Binder design against an SsgA-family regulator: reading an interface edit by edit

A tryptophan on a β-strand gives this site its most distinctive feature: a broad, flat, mostly nonpolar surface with charged neighbors. The target is an SsgA-family sporulation and cell division regulator from Streptomyces, and the binder is an 86-residue miniprotein.

Target sequence: MPPVVEQSTKACLITDGPDHKTVPVTLRYDSSDPLAMRIVFPPEVSLDSDEVIWAFARDLLESGLREPSGDGDVHVWPSGRAQAVLEFRSPDGVAVVQFDSAPLRRFLRSSYDMVPAGEEQQEMQVEQGLGRLLNASGSGTALPPGS
Starting binder sequence: GRLAVYLYEEEDGQPVLLNARIFRSPEAREAMRRLAEELKAEFPGLEERFRYRSSPDSPFDSYYFNLSGLSEEEREEILRRFRAVR

Here is the predicted structure of the unmutated complex.
């Protein structure tokens, strides 16, 4: 089975005009980075005409579907019973998008089938341990992670 | 930067987004700031529920207007004026 799940869904992009634009986005979860959720926006919504990827905590998406959540670059809050709003802030760009909640819940479920809630830290520690063993055998001296 | 503005109301303890816009040009941002001050003055309960967010690491400021407690007529007037900002 692949270590990645992806799901296409529609998002209503909030624009600077009175009319909003519905765009397809890709929801992505990679089990090798089990704390993170990604949304891939197509190039036509970017000022740079490049694909834009927003990464944020899976826990934030789950909590944001129940109640306003977030404190930094990403805020998620429910809009009624059937929709959710995501606000992405960064030095390089910004997106405010509205989603139907059901596709988001379905995607979260697929991600939890792959790595259950509460087991993300264990998954990361195994992955990090393997990486350090491989690096140490190559250099003969253990180094802390860079960057 | 940029200014994101959200107009919402609460139903059964849940926010319901009524409209939102991102204002990018300096002229549009100033027009929206003026409207925000007018709305807070014309609808006093609105100021108490108004929220503002900014961050030194982001080009975004965000305004949040909670329209709960306003009449339907007042809410529609605010939405109309909001959509008209250029």
């Amino acid at each position: 089975m692949p270590p990645v799940v992806e799901q296409s869904t529609k998002a209503c992009l909030i624009t600077d005009g009175p009319d909003h634009k519905t765009v397809p986005v890709t929801l992505r979860y990679d089990s090798s980075d089990p704390l993170a959720m990604r949304i891939v926006f197509p190039p036509e919504v970017s000022l740079d005409s490049d694909e834009v990827i927003w990464a944020f905590a899976r826990d934030l998406l789950e909590s944001g579907l129940r109640e306003p959540s977030g404190d930094g670059d990403v805020h998620v809050w429910p809009s009624g019973r059937a929709q959710a709003v995501l606000e992405f802030r960064s030095p390089d760009g910004v997106a405010v998008v509205q989603f139907d909640s059901a596709p988001l819940r379905r995607f979260l479920r697929s991600s939890y089938d792959m790595v259950p809630a509460g087991e993300e830290q264990q998954e990361m520690q195994v992955e990090q341990g393997l990486g350090r063993l491989l690096n140490a055998s190559g250099s003969g001296t253990a180094l802390p992670p860079g960057s | 930067g940029r200014l994101a503005v959200y107009l919402y109301e609460e139903e059964d303890g849940q926010p319901v987004l009524l409209n939102a816009r991102i204002f990018r040009s300096p002229e549009a941002r100033e027009a929206m700031r003026r409207l925000a001050e007018e709305l807070k003055a014309e609808f006093p309960g609105l100021e108490e529920r108004f929220r503002y967010r900014s961050s030194p690491d982001s080009p975004f400021d965000s305004y949040y207007f909670n329209l709960s407690g306003l009449s339907e007529e007042e809410r529609e007037e605010i939405l109309r004026r909001f959509r008209a900002v250029r």

The tryptophan is the target's Trp77. Around it lie the target's Val85, Val94 and Val96, the charged pair Glu87 and Arg89, and a loop running through Ile14, Thr15 and Asp16. In the starting binder, Tyr6 packs on Trp77 and Val96 and hydrogen-bonds to Glu87, while strand 2 runs along the loop. Every structure and every outcome below is computed, not measured in a laboratory. Each design edits the baseline, meaning the best design so far.

Design 1 combines A4S, R21Y, R53Q and S58Q. It ranks far worse than the baseline, which stays in place. On strand 2, the binder's Arg21 lies near the target's Ile14 to Pro18 loop; in a binder loop, Arg53 packs on target His75. Ala4 has no steady contact, and Ser58 only grazes Arg89 and Ser90. The model finds no reliable placement for the edited binder, so its new contacts are unknown. Perhaps R21Y hurts by removing a positive charge near Asp16, but four edits change together.

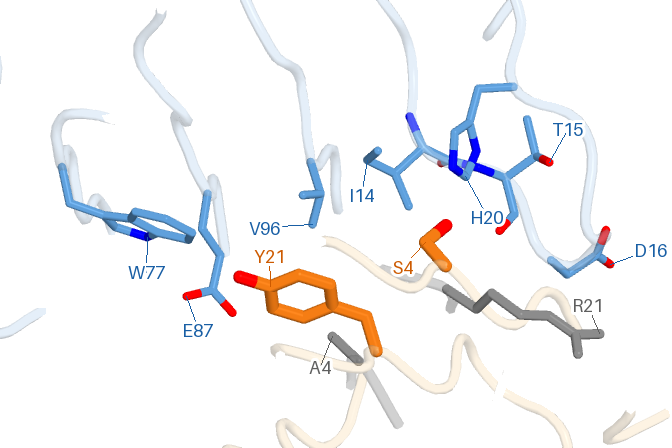
R21Y and A4S laid onto the earlier pose, with the old side chains gray, the new ones orange and target residues including Ile14, Asp16 and Trp77 blue. Only one of the repeated predictions is pictured each time, with dashes for its possible hydrogen bonds; some don't hold up in repeat predictions, and the text doesn't count them.

Design 2 carries A20I, R53M and P59A. By the model, it is far less likely to bind, and the baseline is kept. Binder Ala20, on strand 2, packs on target Ile14, and its backbone hydrogen-bonds to His20. In the loops, Arg53 packs on His75 and Pro59 on Pro91. No dependable pose emerges to show what replaces these contacts. The bulkier Ile20 may crowd the strand, though the edits are not separated.

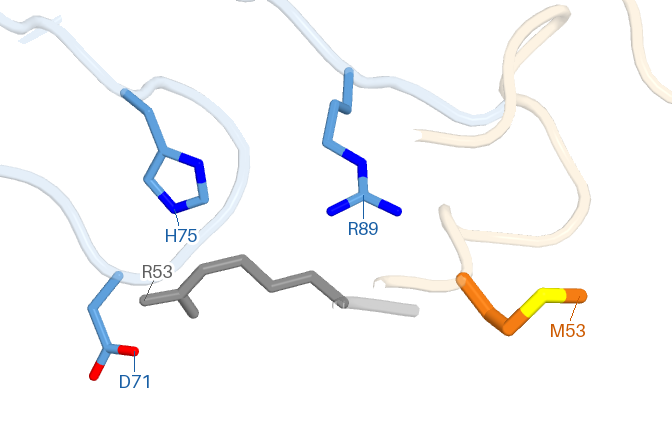
R53M laid onto the earlier pose, near target Asp71, His75 and Arg89.

Design 3 brings together Q14R, N19D, I22V and R24T. It is predicted to bind far better and becomes the new baseline. On strand 2, Gln14 hydrogen-bonds to the backbone of target Arg66; Arg14 instead packs on Pro78 and hydrogen-bonds to the backbone of Gly80, despite sitting near the like-charged Arg81. Asp19 keeps the hydrogen bond to His20, and Val22 keeps its packing on Val96 but loses a backbone pairing with Thr15. Thr24 gives up Arg24's salt bridge with Asp16. Arg14's new contacts may outweigh these losses, but the gain belongs to the set.

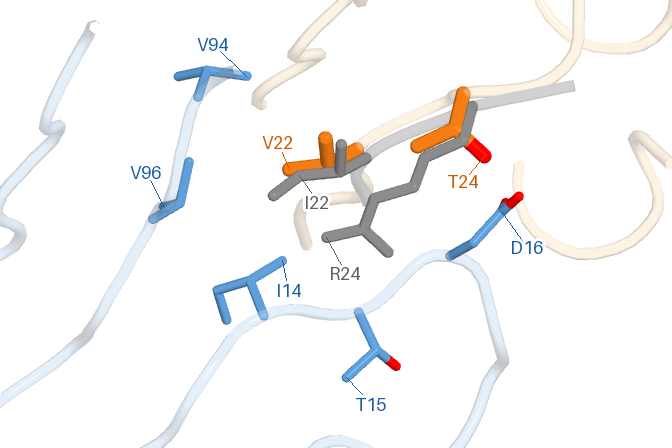
I22V and R24T beside target Ile14, Thr15, Asp16, Val94 and Val96.

Design 4 makes the edits R14E, D19N, S58D and L79F. The combination is predicted to be strongly harmful, so the baseline stands. Arg14's contacts with Pro78 and Gly80 and Asp19's hydrogen bond to His20 are both put at risk, while Ser58 only brushes Ser90 and Leu79, on helix 2, has no steady contact. The edited binder has no trustworthy pose. Charge alone does not explain the result, since Glu14 would remove the repulsion near target Arg81.

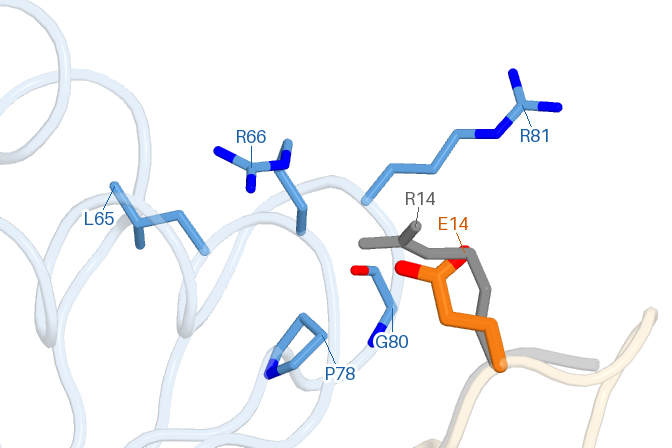
R14E near target Leu65, Arg66, Pro78, Gly80 and Arg81.

Design 5 pairs L79F, seen in the previous design, with Y52F and D61E. It ranks better and is carried forward. Loop residue Tyr52 has no steady contact, whereas Phe52 packs on the target's Pro68, Ser69, Gly70, His75 and Trp77. Glu61 loses Asp61's light touch on Arg89, and Phe79 contacts nothing steadily. Asp19's hydrogen bond to His20 also disappears. The likeliest reason for the gain is that Phe, lacking Tyr's polar hydroxyl, suits this largely nonpolar patch.

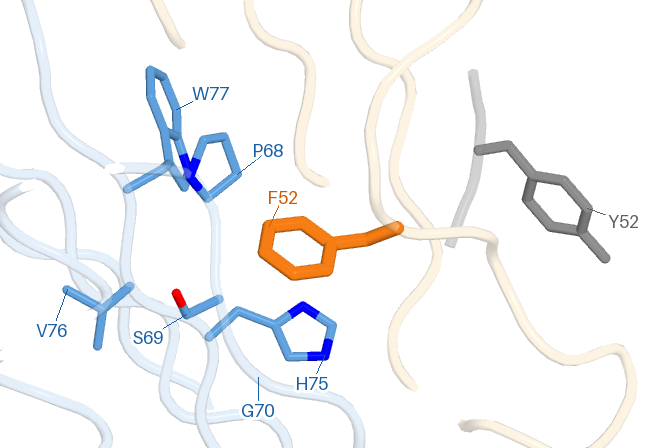
Y52F, with the old binder laid onto the new pose, at target Pro68, Ser69, Gly70, His75 and Trp77.

Design 6 introduces P15K, V22L and F60M. The model rates it far less likely to bind, and the baseline does not change. Binder Pro15 packs on target Trp77 and Pro78 and pairs through its backbone with Gly80. Val22 packs on Ile14 and Val96 while its backbone pairs with Thr15 and Asp16; Phe60 packs on Arg89. None of these can be traced in the new design, which lacks a clear pose. Lys15 may be a poor match because it brings charge to a nonpolar surface.

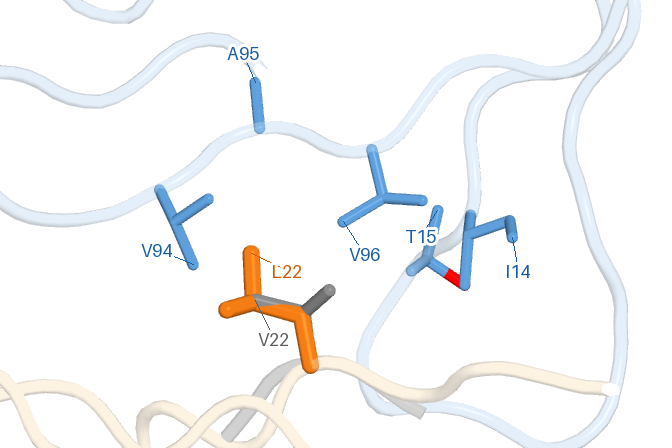
V22L near target Ile14, Thr15, Val94, Ala95 and Val96.

Design 7 tests A4R, V22I and F52Y together. It ranks far worse, leaving the baseline untouched. Ala4, on strand 1, lightly touches target Val96, Val22 sits between Ile14 and Val96, and Phe52 covers the Pro68–Trp77 patch. The model offers no credible replacement pose. One possible cause is the charge that Arg4 brings close to nonpolar Val96.

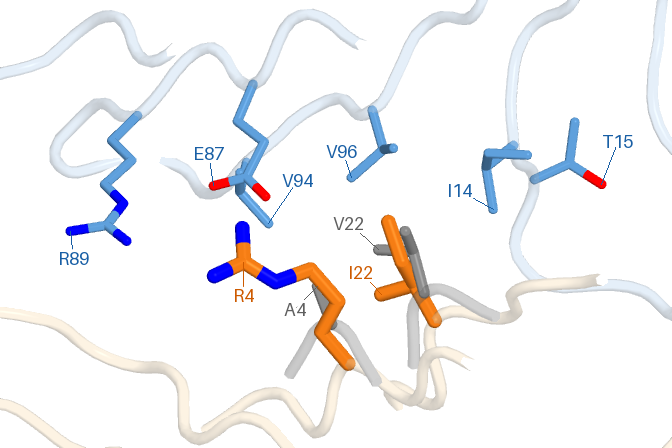
V22I and A4R near target Ile14, Thr15, Glu87, Val94 and Val96.

Design 8 contains R2Y, A20L and S62D. It is predicted to bind far worse, and the baseline holds. Arg2 skims the target's Leu47 and Gly93 to Ala95, Ala20's backbone hydrogen-bonds to His20, and Ser62, on strand 4, hydrogen-bonds to Arg89. Where the edited side chains go is unclear. Leu20, like Ile20 earlier, may be too large for its place on the strand.

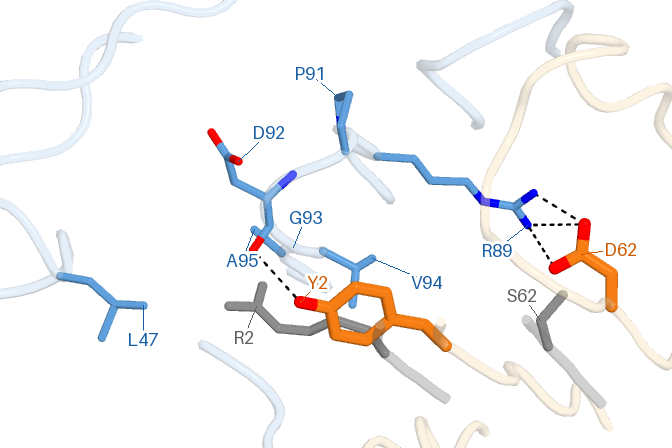
R2Y and S62D near target Leu47, Arg89, Gly93, Val94 and Ala95.

Design 9 has V16F, F50L and F52W. The set is predicted to be severely harmful and is not adopted. Val16 barely reaches target Ser79 and Gly80, but Phe50 packs on Pro68 and Trp77, next to Phe52's wider contacts. No convincing pose shows how Leu50 and Trp52 would sit. Losing the aromatic ring at position 50 may weaken the patch, though Trp52 could equally be at fault.

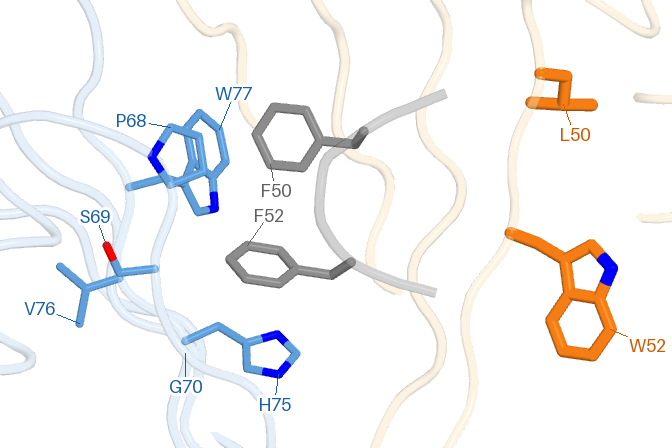
F52W and F50L laid onto the earlier pose, near target Pro68, Gly70, His75 and Trp77.

Design 10 joins V22I, E47R and F50V. It ranks far worse, and the baseline remains. Here the pose is readable. Ile22 packs on target Ile14, Val94 and Val96 but loses Val22's backbone pairing with Thr15 and Asp16. Val50 loses Phe50's contacts with Pro68 and Trp77, probably because it is too small to reach them. Position 47 touches nothing steadily before or after, and a new hydrogen bond from Thr24 to Asp16 does not rescue the design.

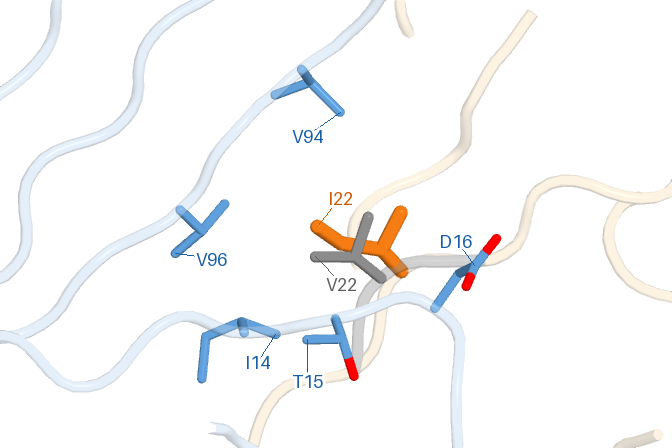
V22I near target Ile14, Thr15, Asp16, Val94 and Val96.

Design 11 applies Y6K, F50S, F52H and F60Y. Binding is predicted to be far worse, so nothing is carried forward. Lys6 forms a salt bridge with target Glu87 but loses Tyr6's packing on Trp77 and Val96. Ser50 and His52 have no steady contacts, leaving the Pro68–Trp77 patch without either Phe. Tyr60 gains packing on Ser90, Gly93 and Val94 but loses a backbone hydrogen bond to Arg89, and the whole binder shifts. The more polar side chains probably suit the nonpolar patch poorly.

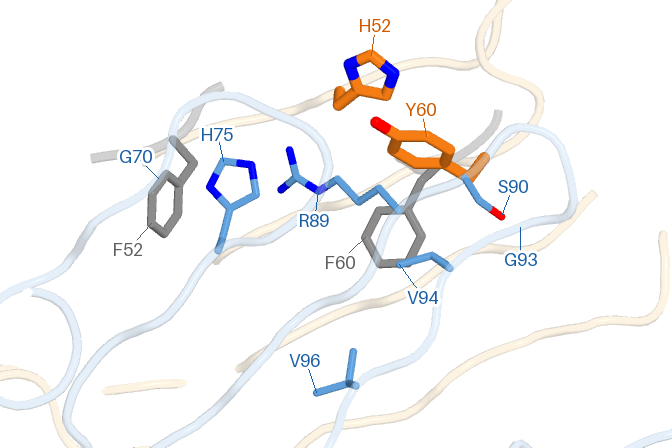
F60Y and F52H near target Gly70, His75, Arg89, Ser90, Gly93 and Val94.

Design 12 assembles V22I, F52Y, F60M and Y63V. By the model it is far less likely to bind, and the baseline is retained. Ile22 still packs on target Ile14 and Val96 but again loses the backbone pairing, and Tyr52 loses all of Phe52's steady contacts. Met60 keeps Phe60's contacts with Arg89, while position 63 has none either way. Tyr52's added polarity is a plausible cause.

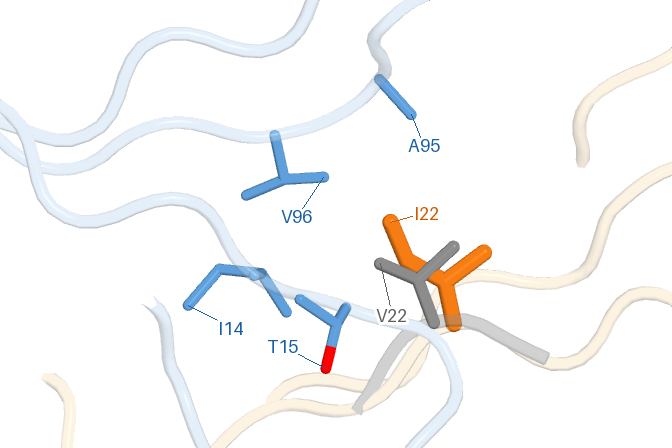
V22I near target Ile14, Thr15, Ala95 and Val96.

Design 13 includes R2P, R51P and Y63R. It ranks better than the baseline and replaces it. Near the binder's start, Arg2 only skims the target, whereas Pro2 packs on Val94. Pro51 loses a faint touch on Pro68, and Arg63 has no steady contact. The pose shifts: Tyr6 now also packs on Val85 and Arg21 hydrogen-bonds to the backbone of Gly17, while Pro15 loses Trp77. A small nonpolar residue beside Val94 may help, but the edits are not tested apart.

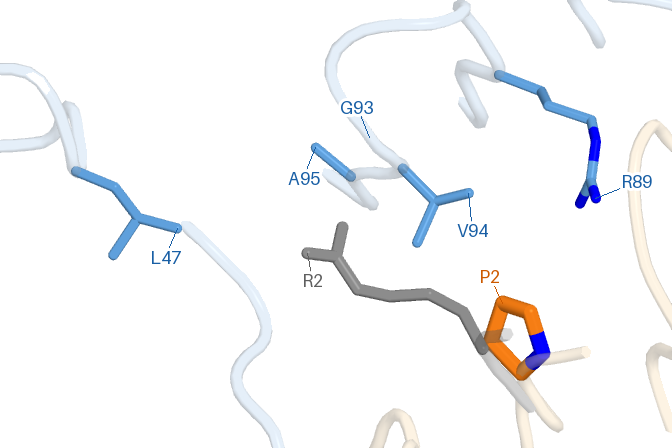
R2P near target Leu47, Arg89, Gly93, Val94 and Ala95.

Design 14 holds Y6F, F50M and S62D. The outcome is far worse predicted binding, and the baseline survives. Phe6 keeps its packing on target Trp77, Glu87 and Val96 but loses the hydrogen bond to Glu87 and the contact with Val85. Met50 loses Pro68 and His75. Asp62 gains a salt bridge with Arg89 but sits close to Glu87, where repulsion between like charges may cost more than the bridge returns.

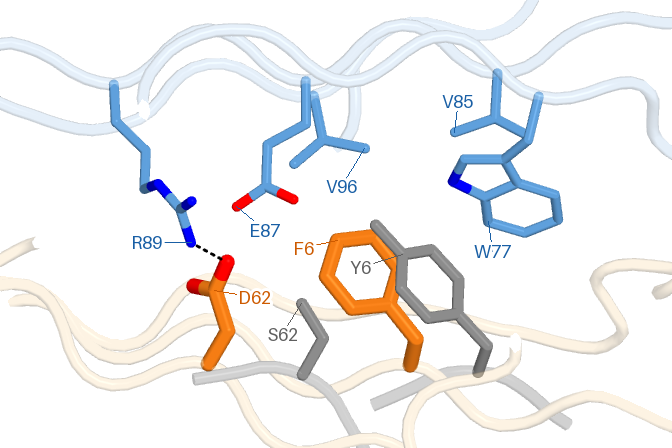
Y6F and S62D near target Trp77, Val85, Glu87, Arg89 and Val96.

Design 15 unites V16N, S58E and F60V. It is predicted to be strongly harmful, and the baseline is unchanged. Asn16 packs on target Gly80. Glu58 exchanges Ser58's hydrogen bonds to His75 and Glu87 for a salt bridge with Arg89. Val60 keeps Val94 but loses Glu87 and Val96, as might be expected of a smaller side chain.

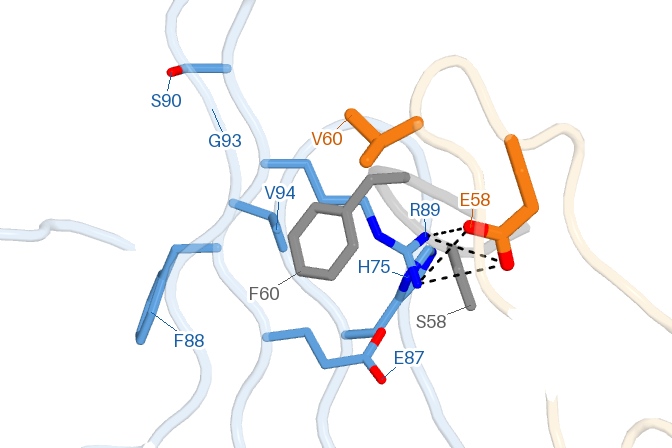
F60V and S58E near target His75, Glu87, Arg89, Ser90 and Val94.

Design 16 merges P2L, Y6H and F52D. It ranks far worse and is set aside. In the baseline, Pro2 packs on target Val94, Tyr6 contacts Trp77, Val85, Glu87 and Val96, and Phe52 packs on Pro68, Trp77 and Pro78. The edited binder has no well-defined pose. Asp52 would put a negative charge against that nonpolar patch, a likely but unproven cause.

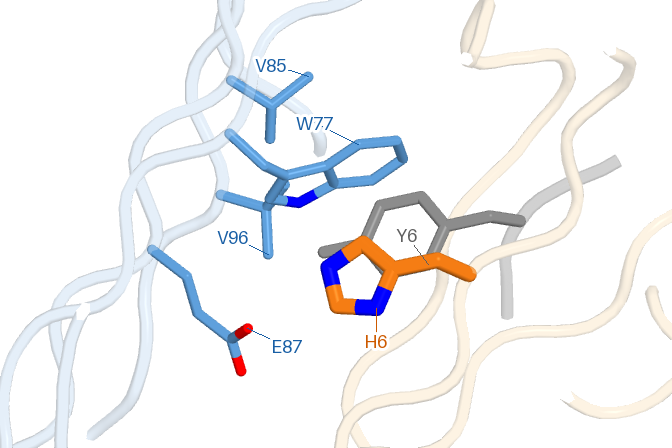
Y6H near target Trp77, Val85, Glu87 and Val96.

The best design overall is Design 13, which ranks far better than the starting binder.

Final binder sequence: GPLAVYLYEEEDGRPVLLDARVFTSPEAREAMRRLAEELKAEFPGLEERFPFRSSPDSPFESRYFNLSGLSEEEREEIFRRFRAVR

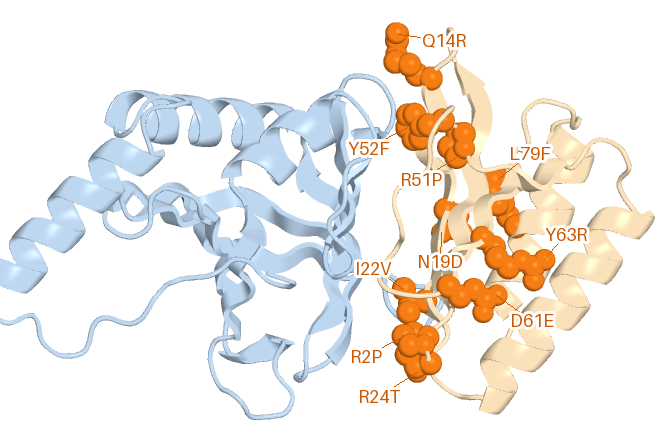
The whole final complex, with the target pale blue, the binder pale orange and the side chains that differ from the start shown as orange spheres.

What does this target want from a binder? The predictions favor aromatic side chains around Trp77: Tyr6, which adds a hydrogen bond to Glu87, with Phe50, Phe52 and Phe60. Every replacement tried at these four positions from the improved baselines falls in a far worse design, although always alongside other edits. Position 52 gives the clearest hint, since Phe arrives with a gain and Tyr, Trp, His and Asp all accompany losses.

Along strand 2, the predictions favor small Ala20 and Val22 beside the Ile14 loop; larger Ile or Leu at either position never appears in an improved design. Arg14 suits the Pro78–Arg81 stretch, and Arg21 can hydrogen-bond to the loop's backbone. At the edges, Pro2 fits Val94, while Ser58 and Ser62 offer small hydrogen-bonding groups near Glu87. Acidic replacements at either serine are best avoided, even where they gain a salt bridge with Arg89. Polar or charged side chains facing the Pro68–Trp77 patch also look unfavorable. Because the edits were tested in groups, these are predicted preferences, not proven rules.